# Editing a minibinder against an Oceanobacillus SLAP domain-containing protein

The target is a SLAP domain-containing protein from Oceanobacillus, possibly a single domain of it.

Target sequence: MPQTLTFEPSWDKALPEQDRLKIKQTFAQIDHDTSEPSITFTPLWQAKNYKGELLVTVIINNYSEKELTFDQTSIHYIERGQILATHFFTLKTVIIPPKTSMPWAFIFPVKNISQQATFDNGFLRLV

Starting binder: MEEKFEELIKELLELAEKNGFKSFYIDVIGFYQEFRESDEEGREEIYYELKDFLDEIREFLEQ

In silico complex, binder last:
Amino acid sequence: MPQTLTFEPSWDKALPEQDRLKIKQTFAQIDHDTSEPSITFTPLWQAKNYKGELLVTVIINNYSEKELTFDQTSIHYIERGQILATHFFTLKTVIIPPKTSMPWAFIFPVKNISQQATFDNGFLRLV
Amino acid sequence: MEEKFEELIKELLELAEKNGFKSFYIDVIGFYQEFRESDEEGREEIYYELKDFLDEIREFLEQ
Repeated sequence: MPQTLTFEPSWDKALPEQDRLKIKQTFAQIDHDTSEPSITFTPLWQAKNYKGELLVTVIINNYSEKELTFDQTSIHYIERGQILATHFFTLKTVIIPPKTSMPWAFIFPVKNISQQATFDNGFLRLV
Repeated sequence: MEEKFEELIKELLELAEKNGFKSFYIDVIGFYQEFRESDEEGREEIYYELKDFLDEIREFLEQ
């Protein structure tokens, strides 16, 4: 079955049209080979918010036959092979259907971020 | 509290568009995501965080 791109309602309200198009183009360029791993994160960008927290924006790709949820789920933020932040995520509103991709911003608290982070070319991995 | 939060988000988006602040939508998405993930007490805290953020932007623009 083909992979579907969806936007969570809060994203639909806030996302400028040009960035919506960029996300759609990125999704279209992903090789959605579904063999392994069944869950991936496609990097879009990284930014610090006004409080200094790290927002890592990705497309979450659920290639599995099951709903994807996040309940005390450990995620690493990695730059150049180095783990620079780790956080446990419980996301009550995020339920990603089978064969569905959805953009999301994972927010890492300031205390969890290594001072070595440059916020360039980073990506996420499930622990 | 949801109505008040939505009003502040609308104001932030309008200020960002009027002044060309393209990066503010990422902060808006962060506020929305956390507000929706929070209980009522947490939502009140996020509301005042957003209000303070808006006040800082308005002060910056008045310089």

All structures and binding effects described here are inferred by computation rather than observed.

## 1. Position 52

With D to E at binder position 52, the predicted complex appears as stable as the starting one. Neither side chain makes a steady contact with the target from this spot on helix 3, and the charge is unchanged. The starting design remains the parent, the best design so far.

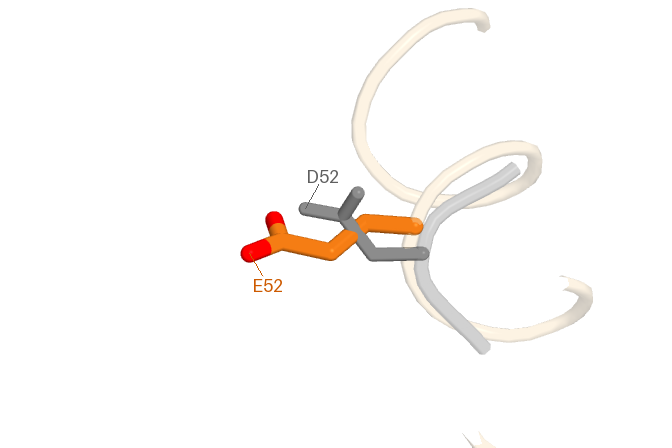
Position 52 changes from D to E with no target residue near enough to draw; close-ups show old side chains in gray, new ones in orange and target residues in blue. Throughout, dashed lines are the polar contacts of just the one model drawn; the text follows the consensus of the predictions, so the two can differ.

## 2. Positions 26 and 29

After I to M at position 26 and I to N at position 29, the binder is predicted to bind more loosely, and it cannot be placed reliably on the target. In the parent's helix 2, I26 only grazes target W45 and L55, while I29 rests against target W11 and A14. A polar amide plausibly suits that nonpolar patch poorly, but the edits are not separated. Both are dropped.

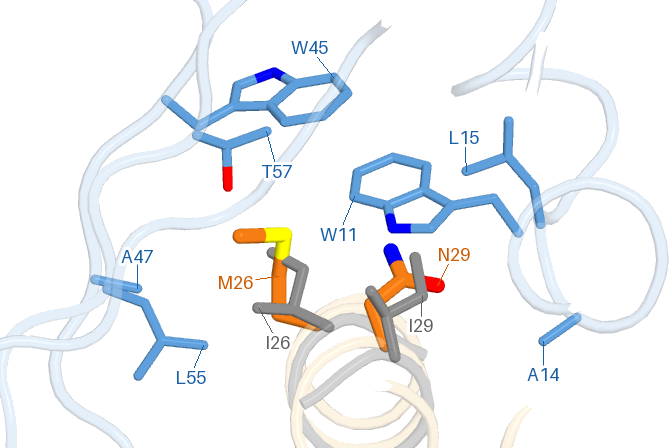
I to M at position 26 and I to N at position 29, with target W11, A14, L15, W45, A47, L55 and T57.

## 3. Position 30

G to T at position 30 is likely a wash for predicted binding. The glycine, in helix 2, skims target L55 and I107, whereas threonine hydrogen-bonds to target N49. Neighbouring binder residues pick up contacts, but binder Y25 loses its packing with target L15 and D19, and binder E34 leaves target I107. These shifts may cancel, and the parent stays.

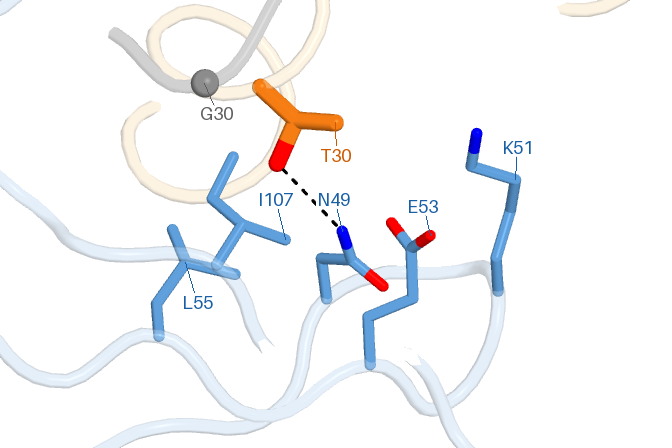
G to T at position 30, with target N49, K51, E53, L55 and I107.

## 4. Position 26

For I to Q at position 26, the prediction is no change in affinity. Isoleucine only brushes the target's strand residues W45 and L55, and glutamine lies just as lightly over these and A47. There seems to be little hydrophobic packing to lose here. The edit is not kept.

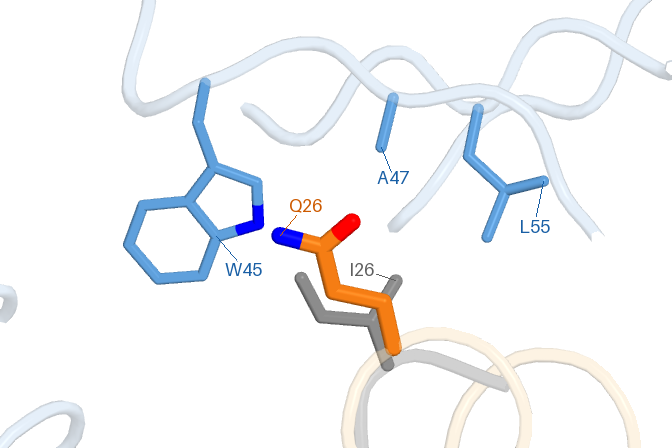
I to Q at position 26, with target W45, A47 and L55.

## 5. Positions 10, 25 and 37

Carrying K to D at position 10, Y to F at position 25 and E to N at position 37, the modelled complex appears more stable than the parent's. On helix 1, K10 had no steady partner, while D10 forms a salt bridge with target K13. F25 gives up the tyrosine's hydrogen bond to target D19, stays against L15, P16 and D19, and adds W45.

At position 37, glutamate hydrogen-bonded to target K92 and T93; the shorter asparagine bonds to the backbone of T90 and K92, still touching L91. Any of these edits could be responsible, and all pass into the new parent.

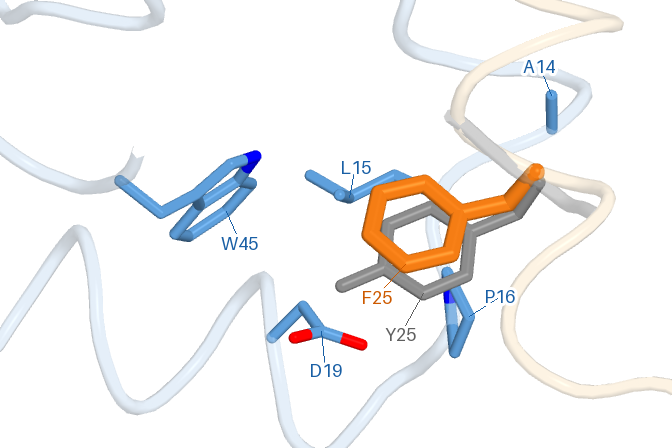
Y to F at position 25, with target A14, L15, P16, D19 and W45.

## 6. Positions 22, 34 and 53

After K to E at position 22, E to Y at position 34 and F to D at position 53, the binder is expected to bind far more loosely, and no trustworthy binding arrangement emerges. In the parent, K22 grazes target Q18, E34 lies against target I107, and F53 reaches from helix 3 to target Y50. Trading that aromatic contact for a small charged group is a reasonable suspect, though the other edits may contribute. None is kept.

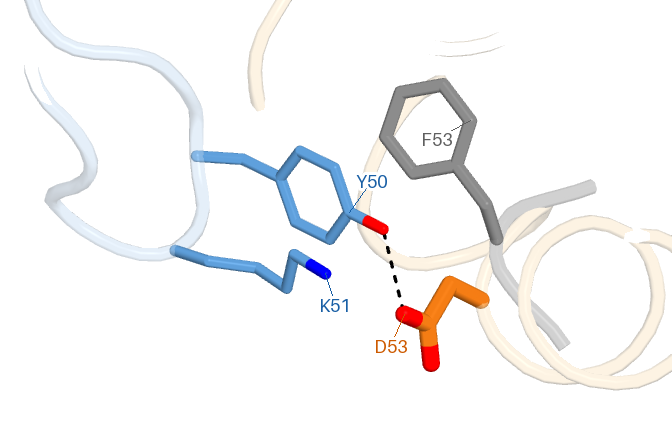
F to D at position 53, with target Y50 and K51.

## 7. Position 33

Q to W at position 33 is predicted to be a major setback, leaving the binder's placement uncertain. Q33, on helix 2, hydrogen-bonds to target W11 and the backbone of A105 while nestling against W104 and A105. The bulky indole probably cannot fit in this enclosed space. Glutamine stays.

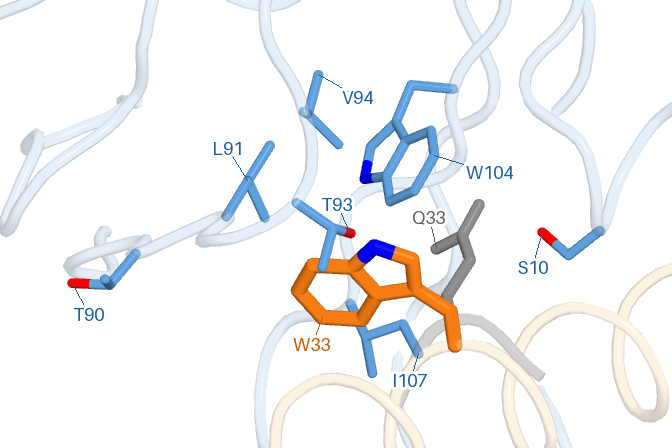
Q to W at position 33, with target S10, T90, L91, T93, V94, W104 and I107.

## 8. Positions 28 and 36

For V to E at position 28 with R to K at position 36, the prediction is a large loss of affinity, with no dependable model of the complex. In the parent, V28 touches target A14, and R36 forms a salt bridge with target E8 and leans on T93. Lysine keeps the positive charge, so a carboxylate beside the nonpolar A14 seems the likelier problem, although it is not tested alone. Both edits are discarded.

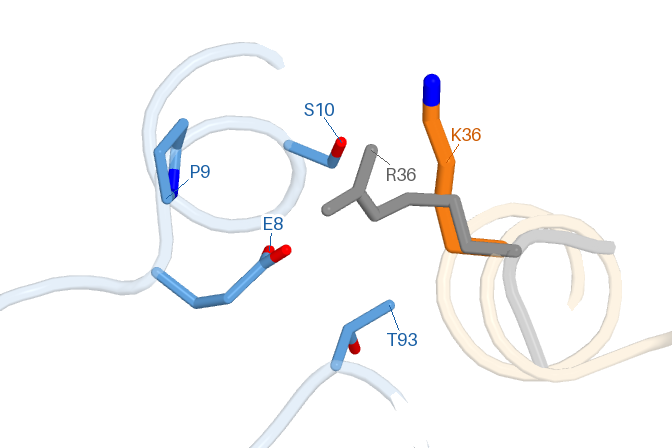
R to K at position 36, with target E8, P9, S10 and T93.

## 9. Positions 14 and 30

Carrying E to D at position 14 and G to T at position 30, the predicted complex appears more stable than the parent's. Position 14, on helix 1, has no steady target contact either way. T30 again hydrogen-bonds to target N49, where glycine offered only a faint touch on I107. Binder F25 shifts from target D19 and W45 toward W11 and A14, and binder I26 meets target N49.

Threonine alone made no difference in variant 3, so the gain may depend on the edits from variant 5, or on D14. Both edits are carried forward.

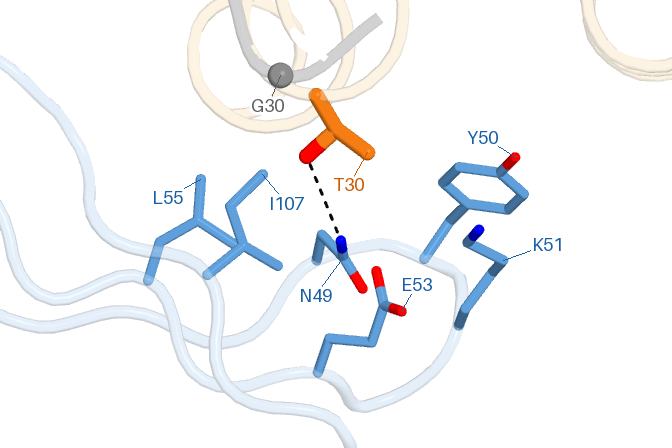
G to T at position 30, with target N49, Y50, K51, E53, L55 and I107.

## 10. Position 26

After I to Q at position 26, the binder is predicted to bind tighter. In this parent, I26 presses against target A47, N49 and L55. Glutamine keeps only A47, and binder T30 now settles against target I107. Replacing the branched side chain may let the helix seat better, which could explain why an edit that was neutral in variant 4 helps once T30 is present. Q26 joins the parent.

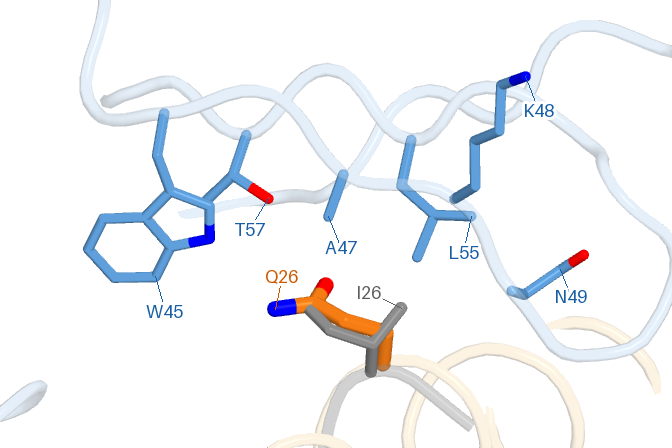
I to Q at position 26, with target W45, A47, K48, N49, L55 and T57.

## 11. Position 17

E to K at position 17 likely makes no difference to computed binding. The charge reverses, but neither side chain on this part of helix 1 engages the target. The parent is unchanged.

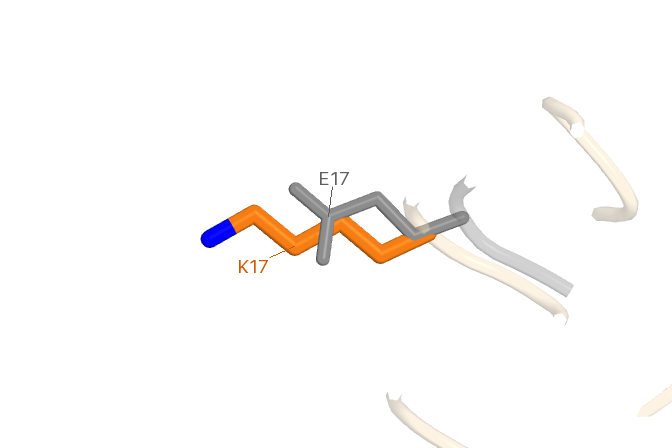
E to K at position 17, with no target residue near enough to draw.

## 12. Position 13

For L to R at position 13, the predicted outcome is a loss of affinity. Binder L13, on helix 1, lightly touches target A14, while arginine hydrogen-bonds to the backbone of target K13. Binder V28 and R36 also gain contacts, so the contacts alone do not explain the loss. A positive charge near target K13 may be unfavourable, or leucine may help hold the binder's helices together. Leucine stays.

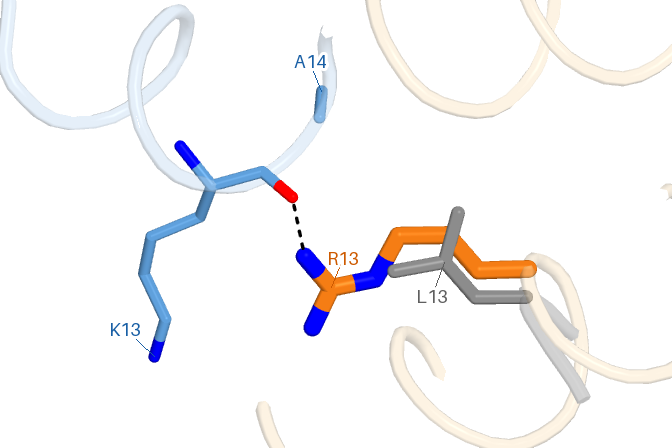
L to R at position 13, with target K13 and A14.

## 13. Positions 31 and 37

Carrying F to M at position 31 and N to Q at position 37, the modelled complex appears far less stable than the parent's. M31 lies against target Y50 as phenylalanine did, but without a ring. Q37 trades the backbone hydrogen bond to target T90 for bonds to T93, keeps the one to K92, and reaches L91 and W104.

Elsewhere, binder E6 loses its salt bridge to target K13, and binder F25 leaves target W11 and A14. Despite new contacts from binder I9 and I29, this suggests a less favourable seating, for which either edit could be responsible. Neither is kept.

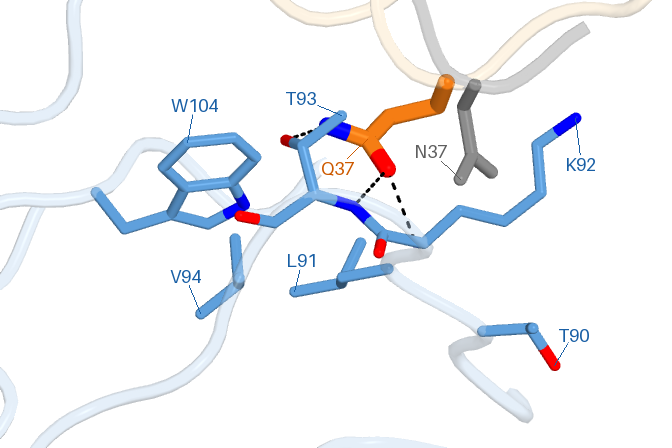
N to Q at position 37, with target T90, L91, K92, T93, V94 and W104.

## 14. Position 36

After R to Y at position 36, the binder is expected to bind tighter. Arginine formed a salt bridge with target E8 and rested on T93, whereas tyrosine merely brushes T93. The contacts do not account for the gain, but the salt bridge appears dispensable, which strengthens the suspicion on position 28 in variant 8. This variant becomes the parent.

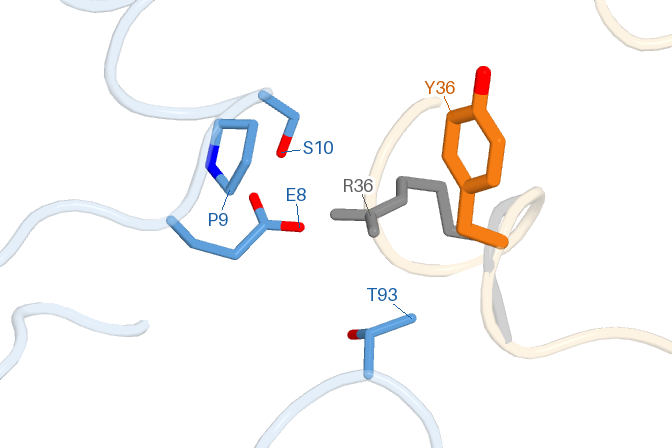
R to Y at position 36, with target E8, P9, S10 and T93.

## 15. Position 49

E to D at position 49 is likely neutral for predicted binding. From helix 3, glutamate only skims target Y50 and K51, and aspartate skims Y50 alone. Such peripheral contact seems to matter little, and E49 is retained.

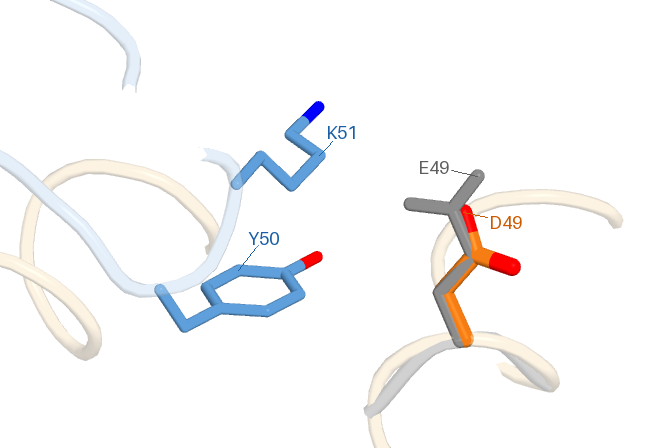
E to D at position 49, with target Y50 and K51.

## 16. Position 25

For F to E at position 25, the prediction is a large loss of affinity. The phenyl ring covers target W11, A14, L15 and P16. Glutamate keeps only P16 and brings its negative charge close to target D19, while binder L13 loses target A14. Lost hydrophobic packing and charge repulsion probably both contribute. F25 stays.

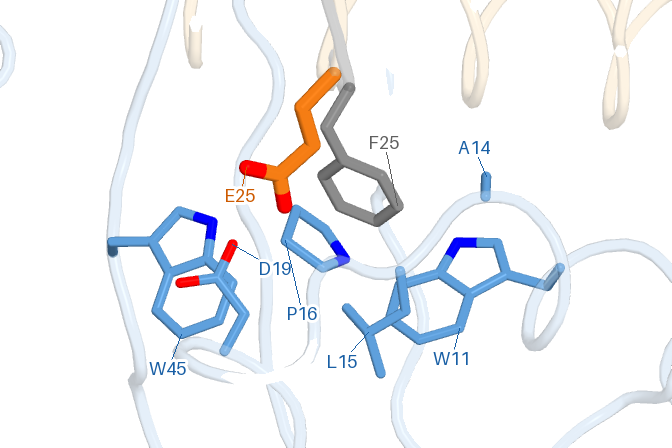
F to E at position 25, with target W11, A14, L15, P16, D19 and W45.

## 17. Position 22

Carrying K to G at position 22, the predicted complex appears as stable as the parent's. Lysine, early in helix 2, hydrogen-bonds to target Q18, and glycine makes no steady contact. That bond evidently adds little in the model. The parent stands.

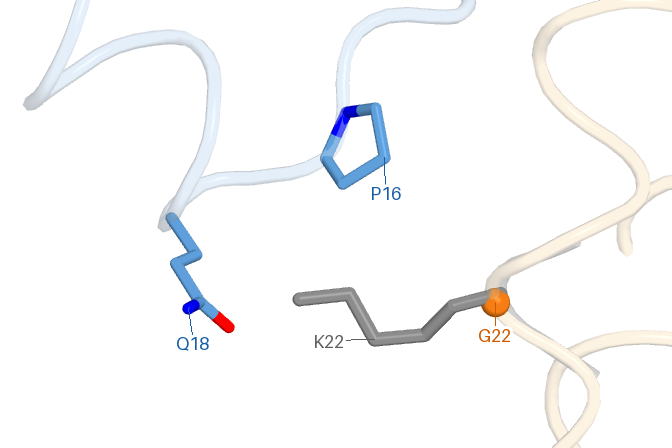
K to G at position 22, with target P16 and Q18.

## 18. Position 62

After E to A at position 62, the binder is expected to bind as before. This residue sits at the end of helix 3, and neither side chain has a steady partner on the target. The edit is not carried forward.

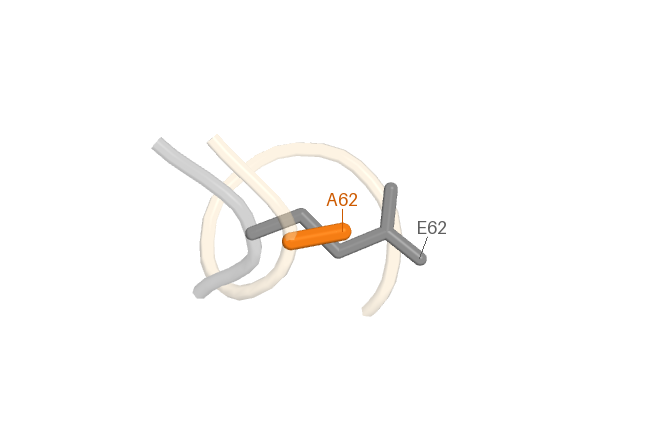
E to A at position 62, with no target residue near enough to draw.

## 19. Position 33

Q to I at position 33 is likely a wash for predicted affinity. Isoleucine forfeits the hydrogen bonds to target W11 and the A105 backbone but fits against W104, A105 and I107, while binder Y32 loses target A14. Nonpolar packing apparently compensates. Taken with the tryptophan in variant 7, this suggests that size matters more here than polarity. Q33 remains.

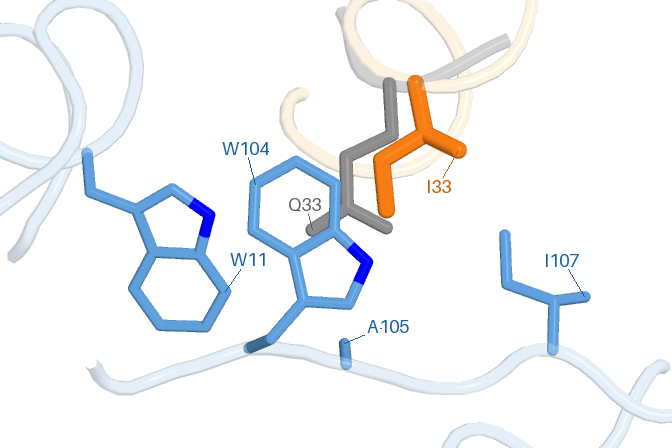
Q to I at position 33, with target W11, W104, A105 and I107.

## The best design and what the target wants

The best design is variant 14, which carries D10, D14, F25, Q26, T30, Y36 and N37. It is predicted to bind far better than the starting design, with a confidently modelled interface.

Final binder: MEEKFEELIDELLDLAEKNGFKSFFQDVITFYQEFYNSDEEGREEIYYELKDFLDEIREFLEQ

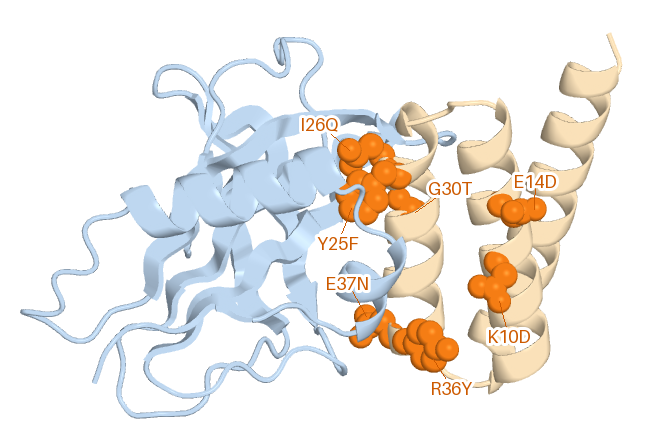
The whole final complex, with the target in pale blue, the binder in pale orange and side chains that differ from the start as orange spheres.

The predictions favor an interface carried by helix 2. The clearest preferences are an aromatic ring at binder position 25, over target W11, A14, L15 and P16, and a medium-sized side chain, glutamine or isoleucine, at position 33 beside target W104. In the later parents, T30 bonds to target N49 and glutamine is preferred over isoleucine at position 26. Tyrosine is favored over arginine at position 36.

Other features have support only from combined edits or modelled contacts. These are nonpolar V28 and I29 near the target's W11–A14 patch, F31 and F53 against target Y50, N37 along the backbone of target T90 and K92, and acidic E6 and D10 paired with target K13.

The predictions argue against an acid at binder position 25, tryptophan at 33 and arginine at 13, and more tentatively against polar or charged replacements at 28, 29 and 53. Positions 17, 22, 49, 52 and 62 tolerate the single edits tried. An added hydrogen bond does not guarantee a predicted gain, and an edit that is neutral in one parent can be worth revisiting once its neighbours change.